Target: Fe-S cluster assembly iron-binding protein IscA, from a Chloroflexota bacterium

Target sequence: MVQITERASTELRRLLTDHFARPQQGVRLRLNDAGDLAMTIDVPHAGDSIIRRDNLPVLIVDGRLAARLAQRVLDYPAESGTGGGFSLRWRTSEQPQQ

Starting binder, a nanobody: QVQLVESGGGLVRTGGSLRLSCAASGSNVSIYRVKWYRQAPGLQREWIATIRNPNFKLYASSVEGRFTGSRENEETVYLYLNNLEPEDTAVYYCEVRLVGSEPLYWGQGTQVTVSS

Co-folded model of the target and the binder:
């Protein structure tokens, strides 16, 4: 399963609030053929991998994509003077990313 | 002064496609975020897609896989509507936030009608 940083978790929860998601809804992660991130507000389905906070879905990834992303980390890096975006990076051994 | 215009609606048959445009006009305008909404007669306005700078896309599950947003340039965002169904019949609106600006802008809407 993909890991998420605290700032990615915070932004995912903000997205759910900004779009009035119901408690059972989370953000479903997708990749297009070019590897770009796309996201949908959806409910978990059988076979999904789910990251939860306070027992509520935050990130939902189908089983095939979860296997492909097992060594990846979803992050939300901040940039000075611009809005940040979600990024996928490779998990480095136990050392935090900046 | 900033003006926002949606366009690209029309009448299509089931299974057809349309490209909607959300265009901001004015000097030095740059779109930061577009939220697409639609409203069918007698129903509440429904959020369907968000396109945000940098190239971030979020979709309602009702349109996932059929609708795709893309940024054409600083002033224009498209929403591609594919495999349309009669239930997609509605007036489509975009809500825009510009880079460096607090106000939100809305267009007048563009009608999409999908026939059997």
């Amino acid at each position: 399963m993909v890991q998420i940083t605290e700032r990615a978790s915070t932004e995912l929860r903000r997205l759910l609030t900004d779009h009035f998601a119901r408690p059972q809804q989370g953000v479903r992660l997708r990749l297009n053929d070019a590897g770009d991130l796309a996201m949908t507000i959806d409910v978990p389905h059988a076979g999904d991998s789910i990251i939860r906070r306070d027992n509520l879905p935050v990130l939902i990834v189908d089983g095939r994509l979860a296997a492909r992303l097992a060594q990846r980390v979803l992050d939300y890096p901040a940039e000075s003077g611009t809005g940040g975006g979600f990024s996928l990076r490779w998990r480095t051994s136990e050392q935090p990313q900046q | 002064q900033v003006q926002l215009v949606e366009s690209g609606g029309g009448l299509v048959r089931t299974g057809g496609s349309l490209r909607l445009s959300c265009a901001a006009s004015g000097s030095n305008v740059s779109i930061y975020r577009v939220k697409w909404y639609r409203q069918a007669p007698g129903l509440q306005r429904e959020w369907i897609a968000t396109i945000r700078n940098p190239n971030f896309k979020l979709y309602a599950s009702s349109v996932e896989g059929r609708f795709t947003g893309s940024r054409e340039n600083e002033e224009t965002v498209y929403l591609y509507l594919n495999n349309l169904e009669p239930e997609d019949t509605a007036v489509y609106y975009c809500e825009v936030r510009l880079v460096g600006s607090e106000p939100l802008y809305w267009g007048q809407g563009t009608q999409v009608t999908v026939s059997s």

Every structure here is computed, and so is every binding outcome, which comes from a model's estimate of the interface and not from a measurement. Residues are numbered sequentially along each chain as shown.

### Arg33Leu

For the candidate carrying Arg33Leu, association with the target is predicted to be strongly disfavored relative to the running best, which at this point is the starting nanobody. The starting design stays in place. Arg33 sits in CDR1 of the binder and makes no steady contact with the target, so the swap removes no visible interaction. It does exchange a long, positively charged side chain for a nonpolar one, and with leucine there the model no longer settles on a dependable placement of the nanobody. The contacts do not explain why a residue that reaches nothing on the target should matter this much.

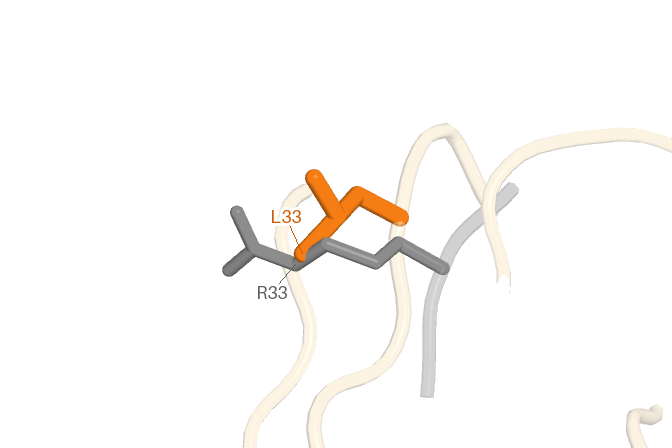
Close-up of Arg33Leu, with the old side chain in gray and the new one in orange; no target residue, which would be blue, is close enough to be drawn. In every panel, a dashed line is a polar contact in that particular model; a bond that most other predictions lack is treated as absent in the text.

### Tyr59Phe

The predicted affinity of the Tyr59Phe variant, set against the running best, comes out far behind, and the swap is not kept. Tyr59 lies at the end of the binder's CDR2, where its backbone pairs with the backbones of Met39 and Ile41 on a strand of the target. Phenylalanine keeps the aromatic ring and loses only the hydroxyl. Backbone pairing does not depend directly on the side chain, yet the modelled complex loses its definition. The polar hydroxyl may therefore matter here, though the listed contacts show no partner for it.

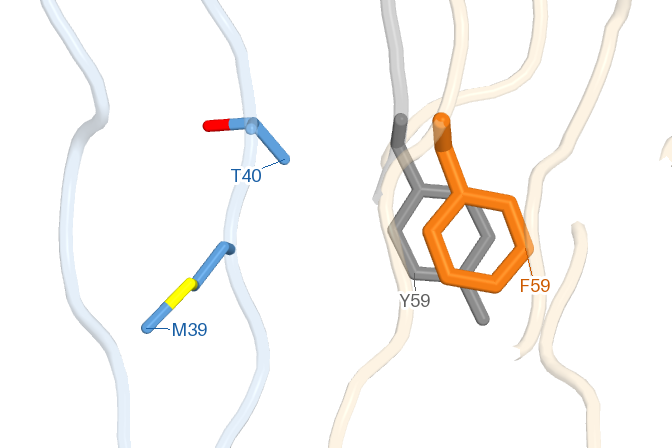
Close-up of Tyr59Phe, with the target's Met39 and Thr40.

### Arg52Asn

Upon the Arg52Asn swap, the complex with the target is predicted to form much less readily, so the running best is unchanged. Arg52, in the binder's CDR2, forms a salt bridge with Glu11 on a target helix and a hydrogen bond to Tyr76 in a target loop. Asparagine is polar but shorter and uncharged. It cannot replace the salt bridge, and no trustworthy pose emerges for the variant. The likely reason is the loss of the positive charge that faces Glu11.

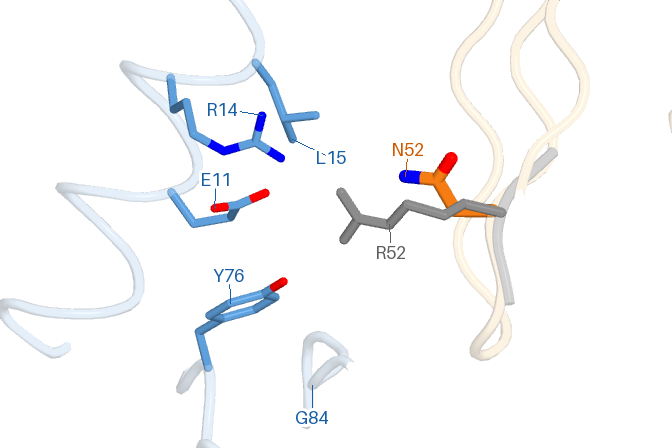
Close-up of Arg52Asn, laid onto the earlier design's pose, with the target's Glu11, Arg14, Leu15, Tyr76 and Gly84.

### Leu58Gly

Expected effect on affinity, Leu58Gly: strongly detrimental. The starting design remains the running best. Leu58 is a CDR2 residue whose side chain rests against four target residues: His19 on a helix, and Met39, Thr40 and Ile41 along a strand. Glycine has no side chain to put in that space, and the model finds no convincing arrangement for the complex. The probable cause is the loss of nonpolar bulk from a well-filled part of the interface.

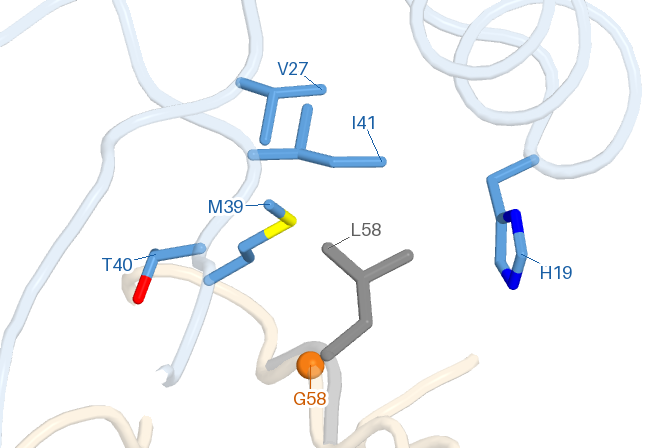
Close-up of Leu58Gly, laid onto the earlier design's pose, with the target's His19, Val27, Met39, Thr40 and Ile41.

### Leu58Arg

The Leu58Arg variant's predicted binding to the target underperforms the running best by a wide margin, and the swap is dropped. The position is the same one in CDR2, where leucine packs against His19, Met39, Thr40 and Ile41 of the target. Arginine restores size but brings a positive charge into largely nonpolar surroundings. The model again fails to place the binder with confidence. Bulk alone does not seem to be enough here; the side chain probably also needs to be uncharged.

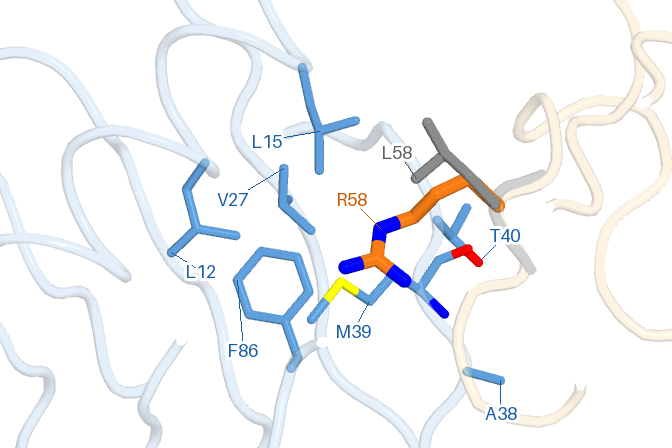
Close-up of Leu58Arg, laid onto the earlier design's pose, with the target's Leu12, Leu15, Val27, Ala38, Met39, Thr40 and Phe86.

### Thr50Ser

For the candidate carrying Thr50Ser, association with the target is predicted to be strongly disfavored relative to the running best, which carries on as before. Thr50, in CDR2, makes a hydrogen bond to His19 on the target helix. Serine keeps the hydroxyl and loses only a methyl group, so it could in principle make a similar bond. Even so, the predicted pose becomes unreliable. The small nonpolar methyl may help threonine fit beside His19, but this is a tentative reading of a large effect from a small change.

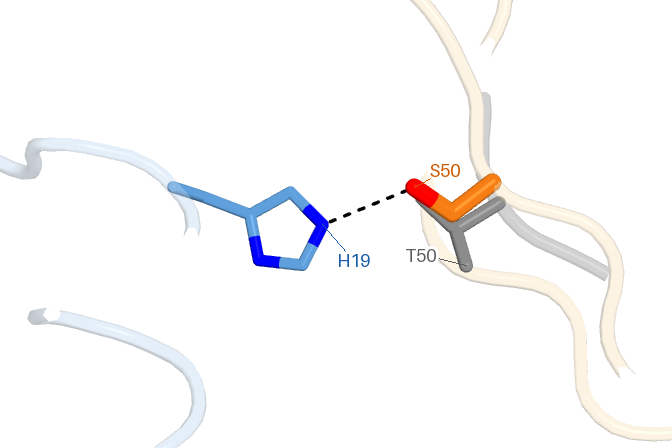
Close-up of Thr50Ser, with the target's His19.

### Arg52Tyr

The predicted affinity of the Arg52Tyr variant, set against the running best, comes out far behind, so arginine stays. In the running best, this CDR2 residue bridges to Glu11 and hydrogen-bonds to Tyr76 of the target. Tyrosine is large and can form hydrogen bonds, but it carries no positive charge. No dependable binding mode is found with it. As with asparagine at this position, the missing charge opposite Glu11 is the likeliest explanation, and a bulky aromatic ring does not make up for it.

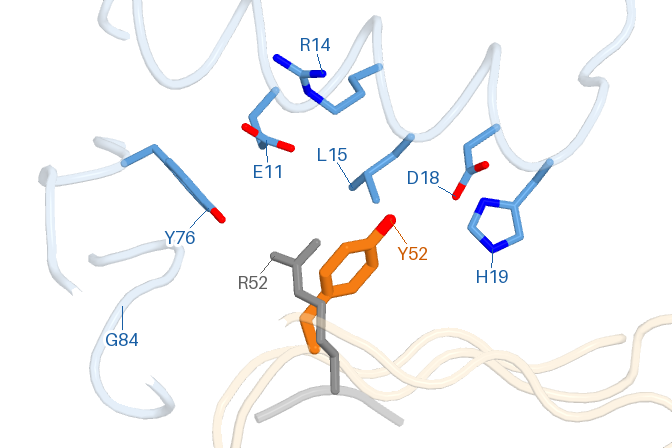
Close-up of Arg52Tyr, with the target's Glu11, Arg14, Leu15, Asp18, His19, Tyr76 and Gly84.

### Asn55Ser

Upon the Asn55Ser swap, the complex with the target is predicted to form more readily. The swap is carried forward, and the running best now has Ser55. Residue 55 lies in CDR2 and makes no steady contact with the target either as asparagine or as serine. The one recorded difference is a loss: nearby Lys57 no longer shows its backbone hydrogen bond with Met39 on the target strand. Serine is smaller than asparagine, but the contacts do not explain the gain, and if anything they point the other way.

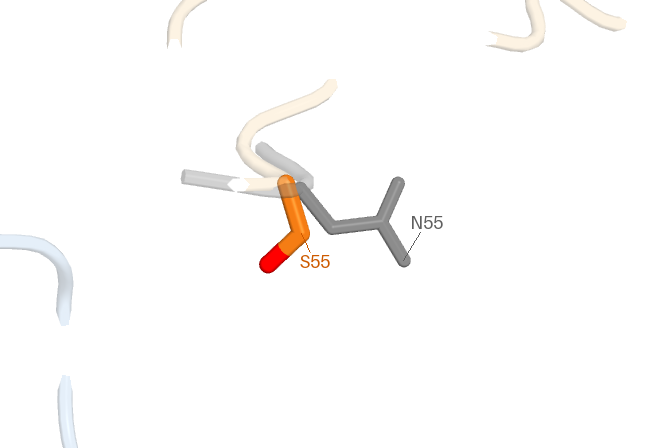
Close-up of Asn55Ser; no target residue is close enough to be drawn.

### Arg52Ser

Expected effect on affinity, Arg52Ser: strongly detrimental. The Ser55 design remains the running best. In it, Arg52 still bridges to Glu11 and hydrogen-bonds to Tyr76, although it also sits near Arg14, a target residue of like charge. Serine would remove that repulsion, but it also gives up the salt bridge, and the model cannot settle on a pose. The attraction to Glu11 probably outweighs the unfavorable closeness to Arg14, which fits the results for asparagine and tyrosine at this position.

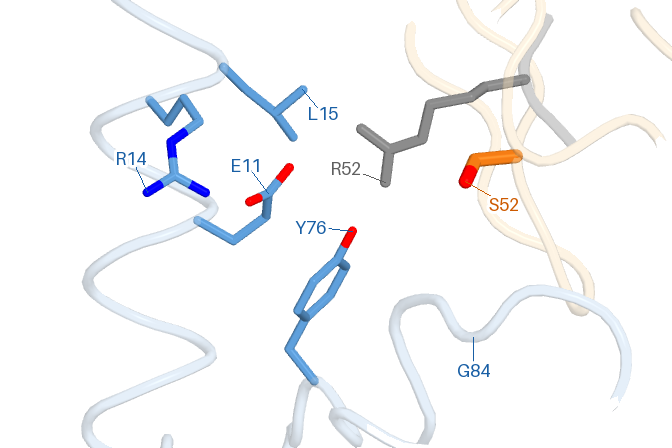
Close-up of Arg52Ser, with the target's Glu11, Arg14, Leu15, Tyr76 and Gly84.

### Leu58Pro

The Leu58Pro variant's predicted binding to the target underperforms the running best by a wide margin, and leucine is retained. Leu58 continues to pack against His19, Met39, Thr40 and Ile41 of the target. Proline is also nonpolar, but it is smaller and its ring is rigid. The complex is again left without a credible pose. A nonpolar character by itself therefore appears insufficient, and leucine's size and flexibility may be part of what this spot requires.

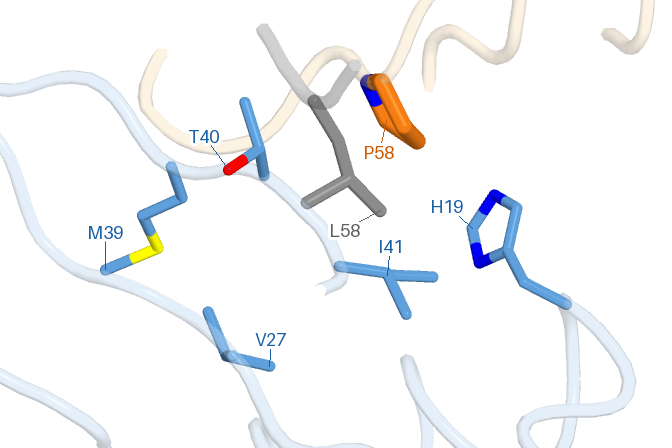
Close-up of Leu58Pro, laid onto the earlier design's pose, with the target's His19, Val27, Met39, Thr40 and Ile41.

### Tyr59Ser

For the candidate carrying Tyr59Ser, association with the target is predicted to be strongly disfavored relative to the running best, which is left as it was. This time the model does return a pose, and in it the backbone of residue 59 still pairs with Met39 and Ile41 of the target strand. What disappears is the large aromatic side chain; serine keeps a hydroxyl on a much smaller group. Because the backbone bonds survive while the prediction falls sharply, the tyrosine ring itself probably contributes.

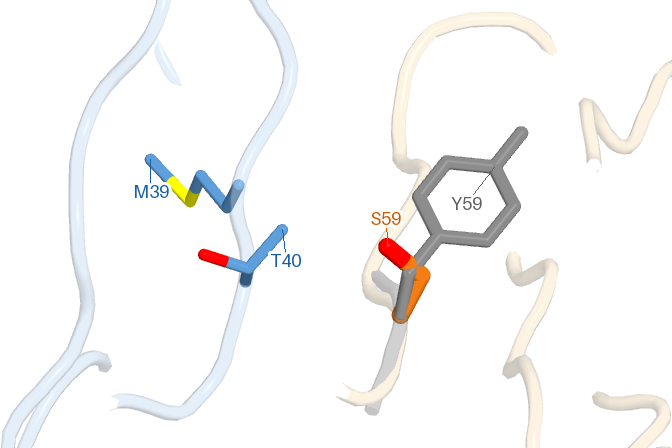
Close-up of Tyr59Ser, with the target's Met39 and Thr40.

### Tyr32Asp

The predicted affinity of the Tyr32Asp variant, set against the running best, comes out behind, and the swap is not adopted. Tyr32 belongs to the binder's CDR1 and makes only glancing contact with Gly83 in a target loop. Aspartate is smaller and negatively charged, and it grazes the neighboring Thr82 instead. Losing aromatic surface at the edge of the interface may account for some of the decline, but contacts this light on both sides explain little.

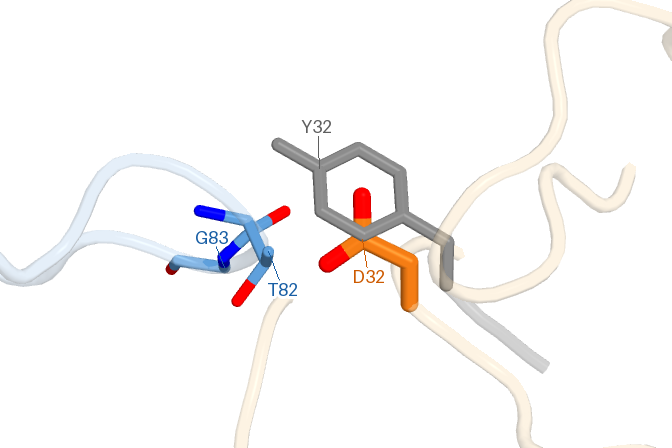
Close-up of Tyr32Asp, with the target's Thr82 and Gly83.

### Leu58Asp

Upon the Leu58Asp swap, the complex with the target is predicted to form much less readily, so the running best stands. Leucine's place against His19, Met39, Thr40 and Ile41 is taken by a shorter, negatively charged side chain. No reliable pose results. Since arginine also fares badly here, the sign of the charge does not seem to be the issue; a charged group of either kind is probably a poor match for this mostly nonpolar contact.

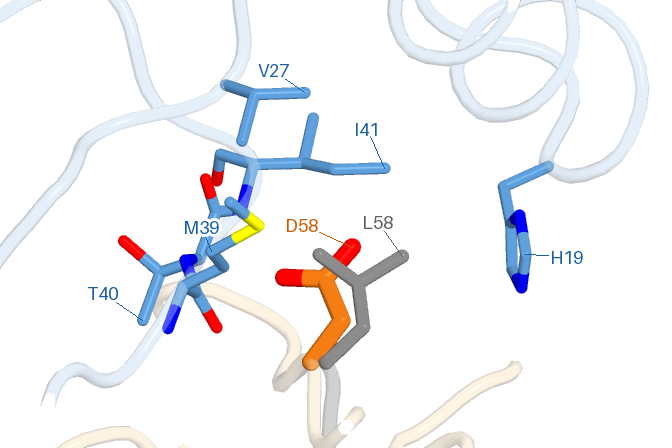
Close-up of Leu58Asp, laid onto the earlier design's pose, with the target's His19, Val27, Met39, Thr40 and Ile41.

### Pro54Ala

Expected effect on affinity, Pro54Ala: beneficial. The swap is carried forward, so the running best now has both Ala54 and Ser55. Pro54, in CDR2, brushes against Gly83 of the target, and alanine makes an equally light contact with Leu37. The larger changes are next door. Asn53 gains a side-chain hydrogen bond to the backbone of Gly84, while Ser55 now packs against Gly85 and pairs backbone to backbone with Phe86. The smaller alanine may let this stretch of CDR2 sit closer to the target's glycine-rich loop.

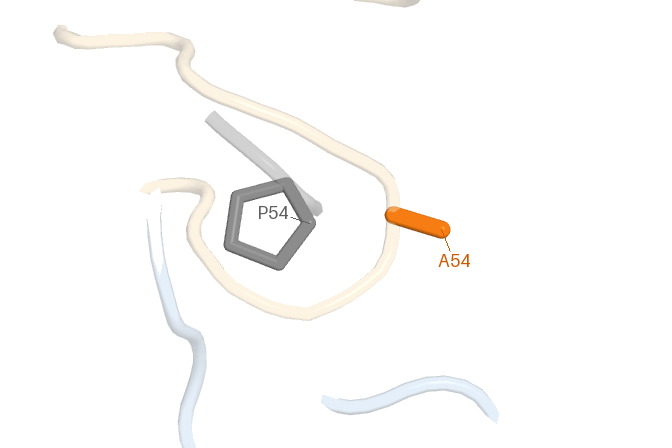
Close-up of Pro54Ala, with the old binder laid onto the new pose; no target residue is close enough to be drawn.

### Tyr59Asn

The Tyr59Asn variant's predicted binding to the target underperforms the running best, and tyrosine is kept. In the running best, Tyr59 packs on Ala38 as well as pairing through its backbone with Met39 and Ile41 of the target. Asparagine preserves the backbone pairing but loses the packing on Ala38. Lys57 also loses its backbone bond with Met39, while Arg52 gains a side-chain hydrogen bond to the backbone of Gly84. That gain evidently does not compensate, and the missing aromatic surface is a likely reason.

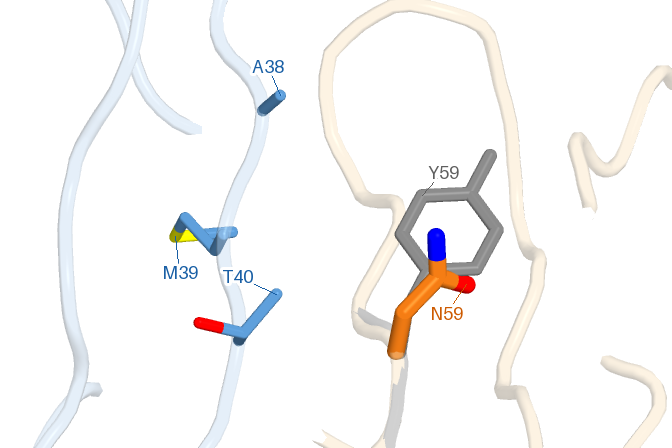
Close-up of Tyr59Asn, with the target's Ala38, Met39 and Thr40.

### Tyr59Val

For the candidate carrying Tyr59Val, association with the target is predicted to be strongly disfavored relative to the running best, which therefore keeps Tyr59. Valine is nonpolar but lacks both ring and hydroxyl, and the packing on Ala38 is lost. The backbone of residue 59 still pairs with Met39, but its bond with Ile41 gives way to one with Thr40. Neighbors shift too: Lys57 loses its bond with Met39, and Leu58 leaves His19 and Thr40 for Leu15. Ser61 gains a backbone bond to Thr40. Valine is probably too small to hold this edge in register.

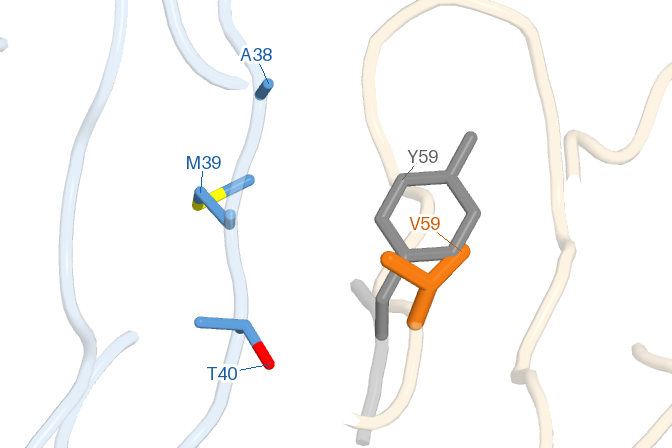
Close-up of Tyr59Val, with the target's Ala38, Met39 and Thr40.

### The best design

The best design overall carries Pro54Ala/Asn55Ser. It is predicted to bind far better than the starting nanobody, and its modelled interface is held with moderate confidence.

Final binder: QVQLVESGGGLVRTGGSLRLSCAASGSNVSIYRVKWYRQAPGLQREWIATIRNASFKLYASSVEGRFTGSRENEETVYLYLNNLEPEDTAVYYCEVRLVGSEPLYWGQGTQVTVSS

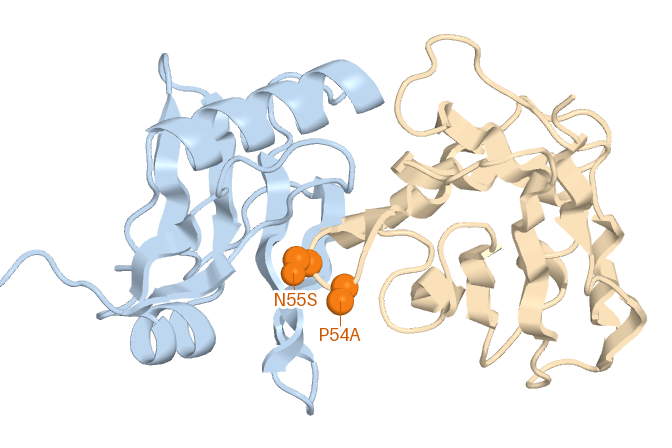
The whole final complex, with the target in pale blue, the binder in pale orange, and the side chains that differ from the start shown as orange spheres.

### What this target wants from a binder

The predictions favor a binder whose CDR2 lies along the target strand from Ala38 to Ile41 and reaches both His19 and the loop around Gly84.

Position 58 calls for leucine, which packs on His19, Met39, Thr40 and Ile41. Glycine, proline, arginine and aspartate are all predicted to be much worse, so the advice is to avoid charge, lost bulk and rigid replacements.

Position 59 favors tyrosine. Its backbone pairs with the strand, but that pairing is not enough, since serine and asparagine keep it and still fall behind. Phenylalanine's poor result suggests that the hydroxyl matters as well as the ring, for reasons the contacts leave open.

Position 52 favors arginine over asparagine, tyrosine and serine, probably for its positive charge. In the final model its bond to Tyr76 remains, while the salt bridge with Glu11 is no longer seen, so that explanation stays provisional.

Position 50 favors threonine beside His19, and even serine is predicted to be a poor substitute. At positions 54 and 55, small residues are favored: alanine and serine accompany new contacts with Gly84, Gly85 and Phe86, although serine's own earlier gain is unexplained. In CDR1, the predictions favor leaving Arg33 and Tyr32 alone, even though neither makes a firm contact.

Other contacts in the final model, including Phe56 against Leu15, Tyr76 and Phe86, Trp47 against His19 and Ile41, and the salt bridge between the binder's Glu64 and the target's Arg30, look worth preserving, but no swap has tested them.